How a bacterial WYL domain-containing protein responds to antibody substitutions, round by round

Target, WYL domain-containing protein (possibly one domain of it): MVNTHDLIAQAIREKKQITAYYQDYFREMCPHALGTKKGKPQALFYQFGGESSKGQVFPGSDTNWRCIPIEGLVGVTIREGEWYTANNHSRAQTCIDYIEVEVSI
Starting antibody, heavy chain then light chain: VH: EVKLVESGGGLVKPGGSLKLSCAASGFKLSRYETSWVRQTPEKRLEWVVSIDPLGSATYLDSVKGRFTVSRDNARNILYLQMTSLRSEDTAMYFCARLPDFDVDSGGYIDVWGAGTSVTVSS VL: DVLMTQTPLSLPVSLGDQASISCRSSQTLQSNRGINNLDWFLQKPGQSPKLLIYKSPYRYSGVPDRFSGSGSGTDFTLKISRVEAEDLGVYYCFQGFTLVDTFGGGTKLEIK

Structure prediction before any mutation:
């Protein structure tokens, strides 16, 4: 059985999409980094689809970046699909203190 | 309007117990990381405990085993159960919130309550 | 635990002066992604603390641009370019980078 950590690491290495529930919202995301924050396993995602507390999410929304403690993800699935990312980010990112896996350019 | 209102403070003898409450309005506690922070009579600020949206808590070493944070999501109230109180626990106790996950995941304290006073004295 | 040392403890100023407050940490607050995990708060008399600067040097929403943060790693500075009466109070630095969160001891900004 492949656990959530390993699925996310695989998706990062292979540039694959992750779908999952977090805080009861279904999310379609591209994982960019996996590591730890204050010793807690966390991952940085670009959410391009699904929903959030602010409604439906689309590529290029005001808030696409998600910093998720991976223990809170439910129903994690890896899949093929378009890779989504963004180059313009107006806020500091402090999601991961110590990176274990990061997407290659 | 986002608001945090603490209550339950008071005067208690060493070894006693108190349960503090923090009523949250304008947001759901279950979606935010929250903390208790205390301010001593000397005006030092000291972080006491944090609880994340998953319910995982991290405590200051000096309060481990004596203080317990909990959350009632239905009533939107954060609690701090304090037992075996000591004179050094005398402080103003604030509850505090980090930002909305889906708006800004910055990891900083953006809202404080007004505080509730705890005095531990013989 | 990370020690946070603020200097000075008290900073008397005249209105319109520039003010500078230092915070030094006992270990680096810079993440491996280069973010400085150092925040600044102001507590005005009779009030709870309010966020000024997060993850130095970023100014929180609604904070006047006369406040600026600088520094990195273990040495950080908060500057106020022109002190106004509403800026008086106690300033605290804060780190939430390590498992145990810690505050500096405070710097009281007051009128000469």
């Amino acid at each position: 059985m492949v656990n959530t950590h390993d699925l996310i690491a695989q998706a990062i290495r292979e540039k694959k999409q992750i779908t999952a529930y977090y805080q009861d919202y279904f999310r379609e995301m591209c994982p960019h980094a996996l590591g730890t924050k204050k010793g807690k396993p966390q991952a940085l995602f670009y959410q391009f689809g699904g929903e959030s507390s602010k409604g439906q999410v689309f590529p290029g929304s005001d808030t696409n970046w998600r910093c998720i403690p991976i223990e809170g993800l439910v129903g994690v699935t890896i899949r093929e699909g378009e890779w989504y990312t963004a180059n313009n980010h107006s806020r500091a990112q402090t999601c991961i203190d110590y990176i274990e896996v990061e997407v290659s350019i | 309007e986002v608001k945090l209102v603490e209550s339950g403070g008071g005067l208690v003898k060493p070894g006693g117990s108190l349960k503090l409450s923090c009523a949250a309005s304008g947001f759901k506690l279950s979606r935010y990381e929250t903390s208790w922070v205390r301010q001593t009579p000397e005006k030092r600020l000291e972080w006491v405990v944090s609880i994340d949206p998953l319910g995982s808590a991290t405590y200051l070493d000096s309060v481990k085993g004596r203080f317990t944070v909990s959350r009632d999501n239905a009533r939107n109230i954060l609690y701090l159960q304090m037992t075996s109180l000591r004179s050094e626990d005398t402080a103003m106790y604030f509850c505090a919130r980090l930002p909305d996950f889906d708006v800004d995941s910055g990891g900083y304290i953006d809202v404080w309550g007004a505080g509730t006073s705890v005095t531990v004295s013989s | 635990d990370v020690l946070m040392t603020q200097t000075p403890l008290s900073l008397p100023v005249s209105l319109g002066d520039q003010a500078s407050i230092s915070c030094r940490s006992s270990q680096t607050l810079q993440s491996n992604r280069g973010i400085n995990n150092l925040d600044w708060f102001l507590q005005k008399p009779g009030q709870s603390p309010k966020l000024l600067i997060y993850k130095s040097p970023y100014r929180y929403s609604g904070v006047p641009d006369r406040f600026s943060g600088s520094g990195s790693g273990t040495d950080f500075t908060l500057k106020i370019s022109r002190v106004e009466a509403e800026d008086l109070g106690v300033y605290y630095c804060f780190q939430g980078f390590t498992l145990v969160d810690t505050f500096g001891g405070g710097t009281k900004l007051e009128i000469k």

The site first. The starting antibody sits over a patch with a lot of positive charge: target Arg27, Lys37, Lys38, Lys40, Lys54 and Arg66. Beside it are a loop running from target Thr94 to Ile99, with Asp97 as its acidic member, and a small helical spot at Glu71 and Gly72. On the antibody, H:Asp52, H:Asp102 and L:Asp101 form salt bridges with Lys40, Arg27/Arg66 and Lys38 respectively. H:Leu54 rests against Glu71 and Gly72, and CDR-L1 covers the 94-99 loop.

Residues are numbered straight along each chain, not by an antibody scheme; H: is heavy, L: is light. Every structure and every binding outcome here is computed, and nothing has been measured. Each round tests its substitutions on the parent, the best design so far.

1. H:V103I, L:N32R and L:I35H: a worse binder, by prediction. The parent stays. H:Val103 (CDR-H3) touches target Lys54, L:Asn32 (CDR-L1) shares a backbone hydrogen bond with Asp97 and covers Tyr98, and L:Ile35 (CDR-L1) sits on Thr94. The variant's pose is too uncertain to show what replaces those contacts. Arg is much bulkier than Asn, which may be part of the trouble.

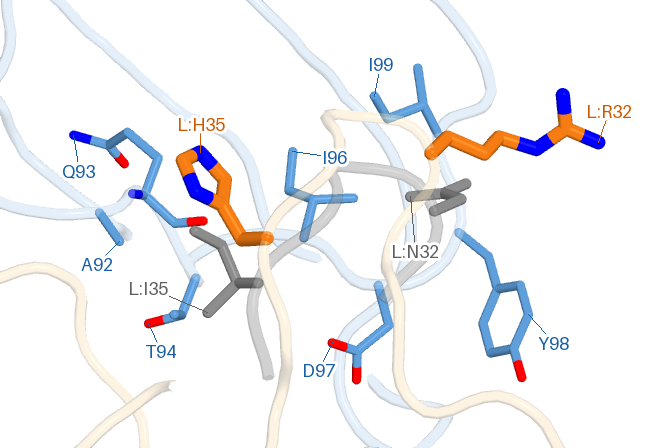
L:I35H and L:N32R in close-up, old side chains gray, new ones orange, and target residues including Thr94, Asp97 and Tyr98 blue. In every panel, a dashed line is a polar contact in that particular model; a bond that most other predictions lack is treated as absent in the text.

2. Once the H:R31T, H:D52F, H:S105G variant is considered, binding to the target is expected to decrease sharply relative to the parent, which is kept. H:Arg31 (CDR-H1) hydrogen-bonds target Gln23 and Ser53, H:Asp52 (CDR-H2) pairs with Lys40, and H:Ser105 (CDR-H3) only grazes Cys67 and Thr94. No reliable new contacts can be read. Phe has no charge to offer Lys40, so that lost pairing probably contributes.

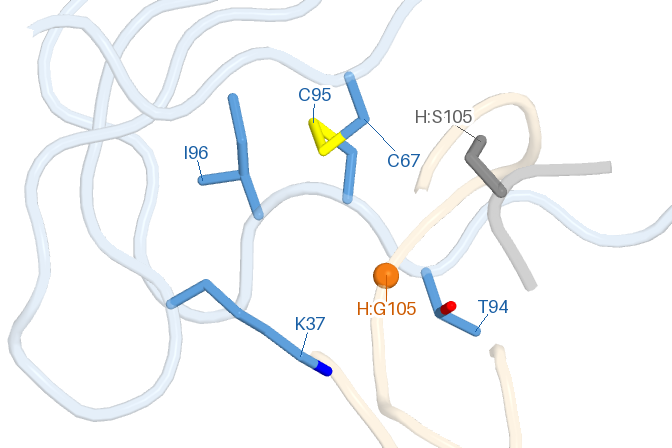
H:S105G, with the variant laid onto the earlier design's pose, near target Cys67 and Thr94.

3. H:G106R with L:I35L is expected to lower affinity for the target, so the parent is unchanged. H:Gly106 (CDR-H3) reaches Thr94 through a backbone hydrogen bond, and L:Ile35 sits on that same threonine. The model is unsure how the variant docks. Leu is close to Ile in size and greasiness, whereas Arg puts a long, charged side chain where Gly has none; I'd suspect the latter more, but the round doesn't separate them.

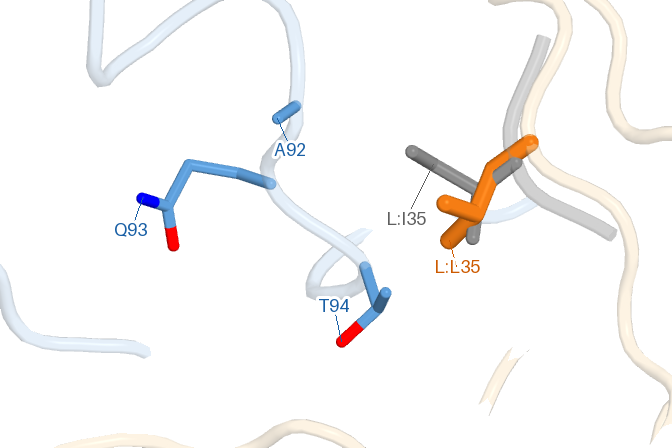
L:I35L beside target Ala92, Gln93 and Thr94.

4. My guess, following the prediction, is that H:D52Y plus L:I35N weakens binding, and by a lot. The parent carries on. H:Asp52 loses its negative charge opposite target Lys40, and L:Ile35 gives up a nonpolar side chain against Thr94 for a polar one. The new contacts can't be trusted, but the missing charge at 52 is a likely part of the cost.

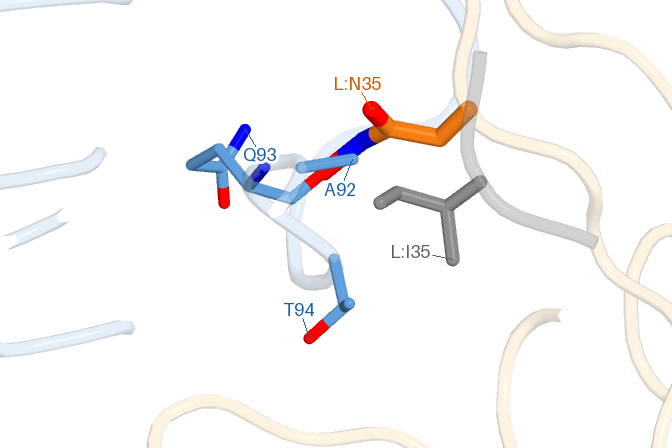
L:I35N beside target Ala92, Gln93 and Thr94.

5. Basically, H:L54F, H:D100H and L:F97R together push predicted binding downward, a long way. None is kept. In the parent, H:Leu54 (CDR-H2) lies on target Glu71 and Gly72, H:Asp100 (CDR-H3) has no lasting contact, and L:Phe97 (CDR-L3) lies on Asp97. On charge alone, Arg near Asp97 might look attractive. The contacts don't explain the size of this drop, and the variant's own pose is unclear.

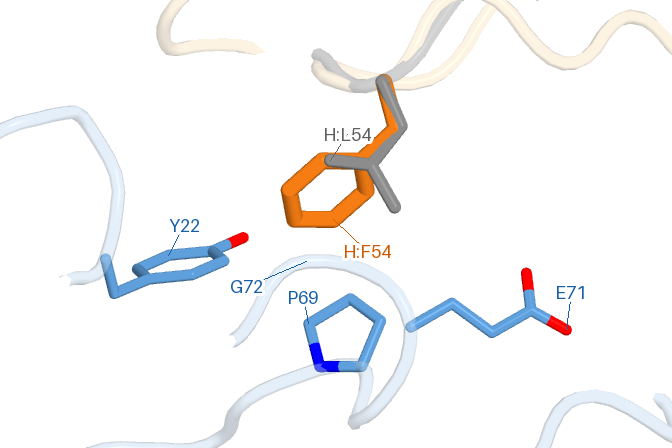
H:L54F, with the variant laid onto the earlier design's pose, near target Tyr22, Pro69, Glu71 and Gly72.

6. H:L54V, H:F101Y and L:I35H: a worse binder, as modelled. The parent holds. H:Leu54 covers target Glu71 and Gly72, H:Phe101 (CDR-H3) sits against Tyr22 and Cys67, and L:Ile35 meets Thr94. What the new side chains touch remains unresolved. Val is shorter than Leu and may cover the helical spot less well, though any of the three could be responsible.

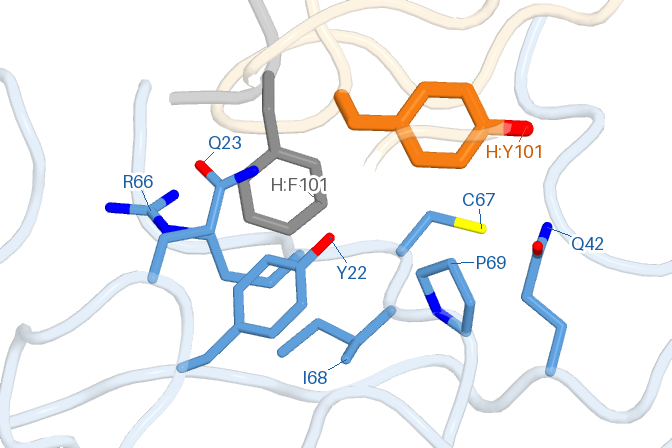
H:F101Y near target residues including Tyr22, Arg66 and Cys67.

7. Once the H:D102N, H:D104E, L:F97A variant is considered, binding to the target is expected to decrease relative to the parent, which stays in place. H:Asp102 (CDR-H3) bridges to target Arg27 and Arg66, H:Asp104 (CDR-H3) makes slight contact with Arg91, and L:Phe97 lies on Asp97. The modelled interface is too vague to compare. Asn is about Asp's size but neutral, so weaker attraction to the two arginines is a reasonable suspicion.

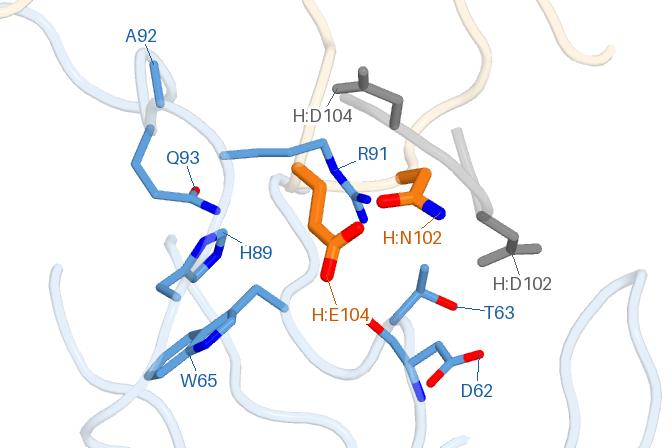
H:D102N and H:D104E, with the variant laid onto the earlier design's pose, near target residues including Thr63, Trp65 and Arg91.

8. L:F97G with L:D101T is expected to lower affinity for the target severely, and neither is carried forward. Both positions are in CDR-L3: L:Phe97 covers target Asp97, while L:Asp101 forms a salt bridge with Lys38. There is no dependable picture of the new contacts. Gly removes the whole side chain at 97 and Thr removes the charge at 101; either loss could hurt.

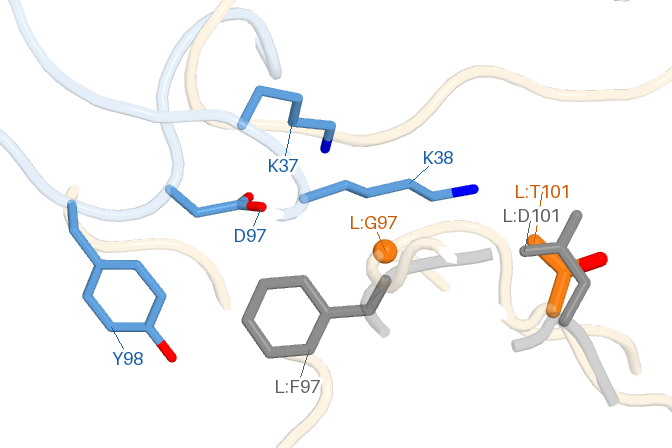
L:F97G and L:D101T, with the variant laid onto the earlier design's pose, near target Lys37, Lys38, Asp97 and Tyr98.

9. My guess, again from the prediction, is that H:D100T, H:G106R and L:Y58F weaken binding as a set. The parent remains. H:Asp100 and L:Tyr58 (CDR-L2) have no steady target contact here, while H:Gly106 holds target Thr94 through its backbone. The docked variant is poorly defined. As in round 3, Arg brings bulk and charge to a glycine position, which may be poorly tolerated.

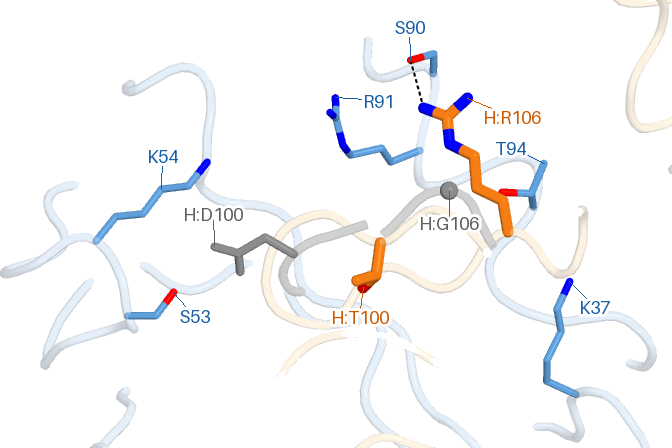
H:G106R and H:D100T near target residues including Lys37, Lys54, Arg91 and Thr94.

10. Basically, H:D102T plus L:K55Q pushes predicted binding downward, and strongly. The parent is retained. H:Asp102 is the residue bridging target Arg27 and Arg66, and L:Lys55 (CDR-L2) rests on Thr94. The replacement contacts are not resolved. Thr is uncharged, so the arginines likely lose a partner, much as with Asn in round 7.

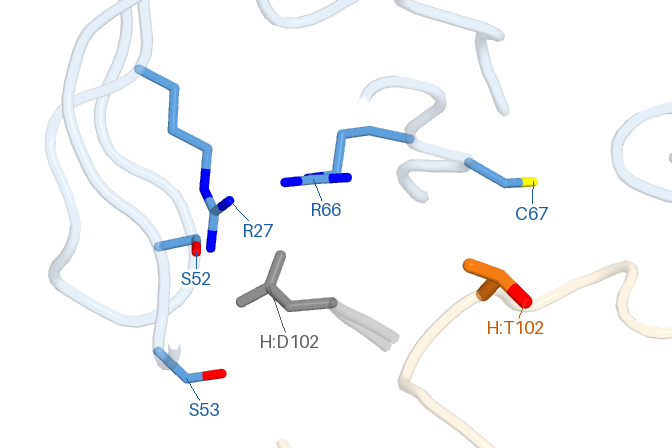
H:D102T, with the variant laid onto the earlier design's pose, near target Arg27, Ser52, Ser53, Arg66 and Cys67.

11. H:D104Q, L:N37Y and L:T98D: a worse binder, computationally. The parent stands. All three originals are marginal: H:Asp104 skims target Arg91, L:Asn37 (CDR-L1) skims Lys37 and Asp97, and L:Thr98 (CDR-L3) skims Lys38. A new Asp near Lys38 might sound helpful, so the old contacts don't account for the result, and the new ones are not clear enough to consult.

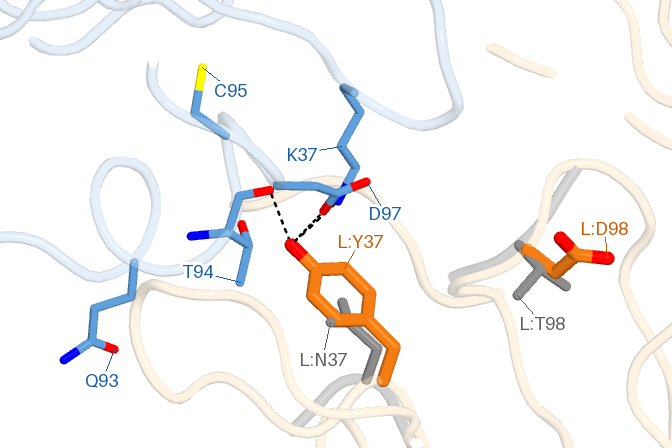
L:N37Y and L:T98D near target Lys37, Gln93, Thr94, Cys95 and Asp97.

12. Once the L:S31T, L:D101T variant is considered, binding to the target is expected to decrease sharply relative to the parent, which is kept. L:Ser31 (CDR-L1) sits on target Asp97, and L:Asp101 pairs with Lys38. The variant's placement is doubtful. Ser to Thr is a small change, while L:D101T again takes away a negative charge facing a lysine, so I lean towards the second.

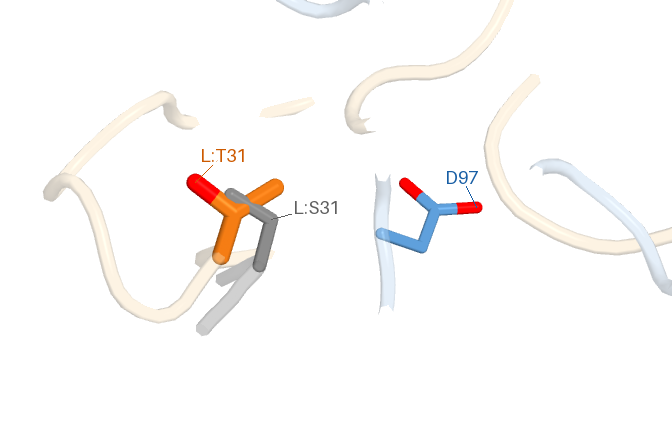
L:S31T, with the variant laid onto the earlier design's pose, near target Asp97.

13. H:F101A, H:G107D and L:I35Y together are expected to raise affinity for the target, by a large margin. All three carry forward into the new parent. L:Tyr35 still covers target Thr94, and its side chain now hydrogen-bonds Asp97 and the backbone of Thr94, Ile96 and Asp97. H:Asp107 (CDR-H3) gains a salt bridge with Lys37. H:Ala101 keeps only light contact around Tyr22 and Cys67, and the backbone hydrogen bonds from H:Gly106 and L:Gly96 disappear. A plausible reason is the added polar and charged pairing, but the three changes aren't separated.

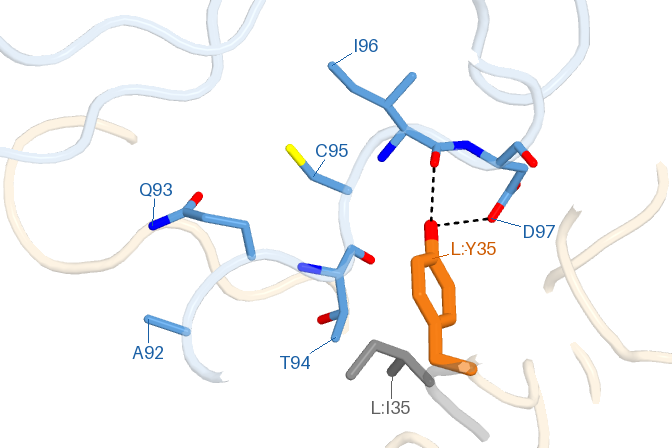
L:I35Y near target residues including Thr94, Ile96 and Asp97.

14. My guess, in line with the prediction, is that L:G96T, L:L99R and L:D101L weaken binding. The round 13 design remains the parent. All three are in CDR-L3, around target Lys38. L:Leu99 lies on that lysine, but Arg there has no steady contact; L:Asp101 loses its salt bridge, and Leu merely grazes Lys38. L:Gly96 makes slight contact before and after. Removing a negative charge and adding a positive one beside a lysine probably works against binding.

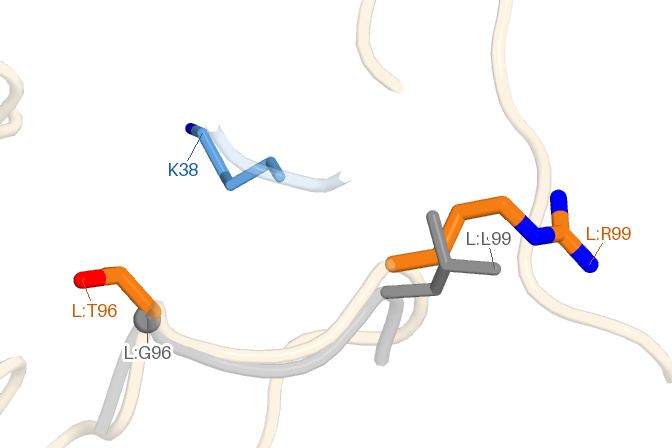
L:L99R and L:G96T near target Lys38.

15. Basically, H:D52E plus L:Y35S pushes predicted binding downward. Neither is kept. H:Glu52 preserves the salt bridge with target Lys40 but comes close to the like-charged Glu71. L:Ser35 loses every steady contact that Tyr made with the 94-97 stretch, and nearby L:Asn32 and L:Asn37 lose their hydrogen bonds to Asp97. Ser is far smaller than Tyr and has no ring, which likely matters.

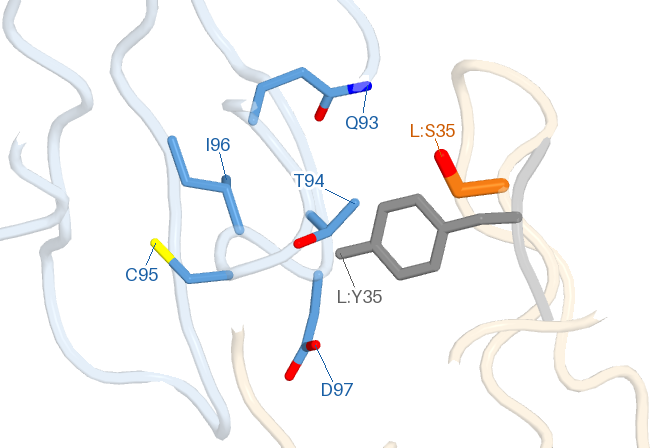
L:Y35S near target Gln93, Thr94, Cys95, Ile96 and Asp97.

16. H:P53V and L:F97L: a better binder, by prediction. Both carry forward into the new parent. H:Val53 (CDR-H2) skims target Tyr22 and Gln23 as Pro did, and adds a light touch on Pro69. L:Leu97 covers Asp97 and Tyr98, just as Phe did. The contacts hardly change, so they don't really explain the gain; all they show is that a nonpolar Leu can do Phe's job at L:97.

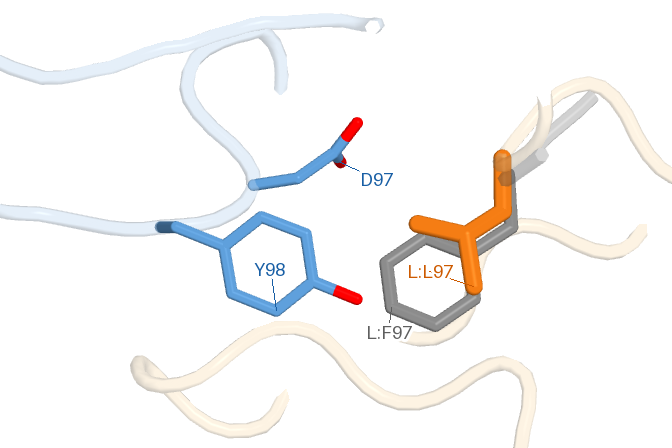
L:F97L near target Asp97 and Tyr98.

17. Once the H:Y32H, H:V103S, L:R33N variant is considered, binding to the target is expected to increase relative to the parent. All three carry forward. H:His32 (CDR-H1), like Tyr, has no steady contact. H:Ser103 gains a hydrogen bond to target Lys54. L:Asn33 (CDR-L1) gives up Arg's salt bridge with Glu102 and its hydrogen bond to Ser90, but its side chain hydrogen-bonds the backbone of Ile96 and Asp97. Small polar side chains seem to suit these two spots, though the round can't say which one matters.

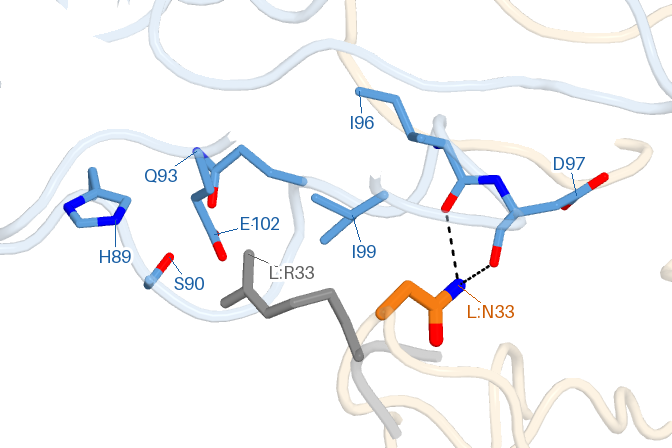
L:R33N near target residues including Ser90, Ile96, Asp97, Ile99 and Glu102.

18. H:D102P with H:S103T is expected to lower affinity for the target drastically, so the round 17 design stays the parent. H:Asp102 bridges target Arg27 and Arg66 and also hydrogen-bonds Ser53. Pro keeps only Arg66, by packing and a backbone hydrogen bond. H:Thr103 barely meets Lys54, where Ser hydrogen-bonds it. Losing the acid opposite two arginines is the likelier main cost, but both positions changed.

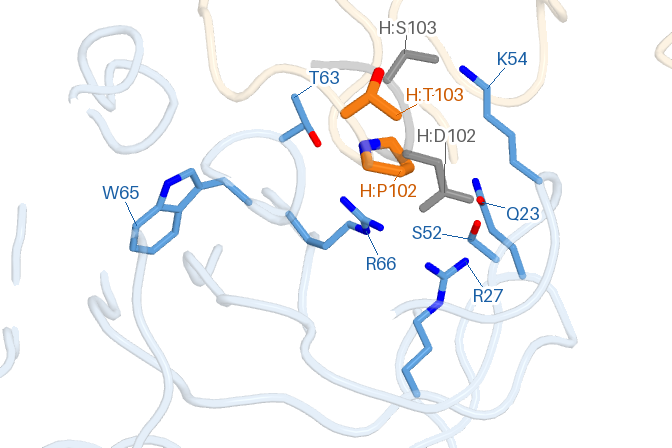
H:D102P and H:S103T near target residues including Arg27, Ser52, Lys54 and Arg66.

The best design overall is therefore the one from round 17, predicted to bind far better than the start. It carries H:Y32H, H:P53V, H:F101A, H:V103S, H:G107D, L:R33N, L:I35Y and L:F97L.

Final antibody, heavy chain then light chain: VH: EVKLVESGGGLVKPGGSLKLSCAASGFKLSRHETSWVRQTPEKRLEWVVSIDVLGSATYLDSVKGRFTVSRDNARNILYLQMTSLRSEDTAMYFCARLPDADSDSGDYIDVWGAGTSVTVSS VL: DVLMTQTPLSLPVSLGDQASISCRSSQTLQSNNGYNNLDWFLQKPGQSPKLLIYKSPYRYSGVPDRFSGSGSGTDFTLKISRVEAEDLGVYYCFQGLTLVDTFGGGTKLEIK

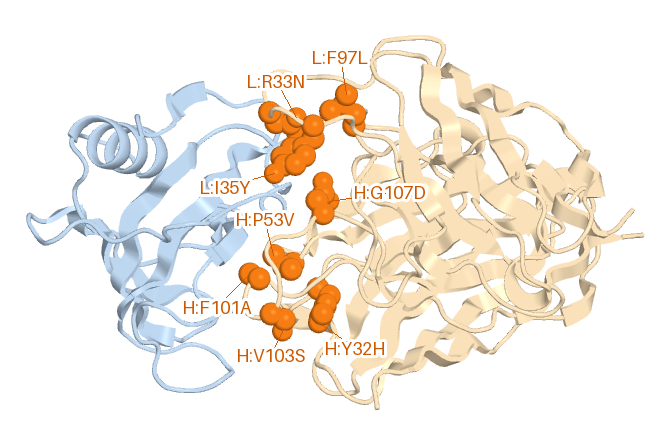
The whole final complex, target pale blue and binder pale orange, with side chains that differ from the start as orange spheres.

So what does this target want? Mostly, the predictions favor acids facing its positive patch. Keep Asp at H:52 for target Lys40, at H:102 for Arg27 and Arg66, and at L:101 for Lys38. Every round that replaced one of them came out worse, including the one with Glu at H:52, although other substitutions were always present. Asp at H:107, facing Lys37, arrived with the largest gain, but in company.

The 94-99 loop appears to want a large aromatic side chain that can also hydrogen-bond at L:35. Tyr is the only residue there that came with a gain; His, Leu, Asn and Ser all appeared in losing rounds. Nearby, a small polar Asn at L:33 is favored, and so is a nonpolar side chain at L:97, where Leu did well while Arg, Gly and Ala all came with losses.

At the edges, keep Leu at H:54 against Glu71 and Gly72, since the rounds with Phe and Val both fell. Ser at H:103 looks suitable beside Lys54. Avoid Arg at H:106, and be wary of it at L:99 beside Lys38. Because no substitution was ever tested alone, treat each of these as a lead worth isolating, not a settled rule.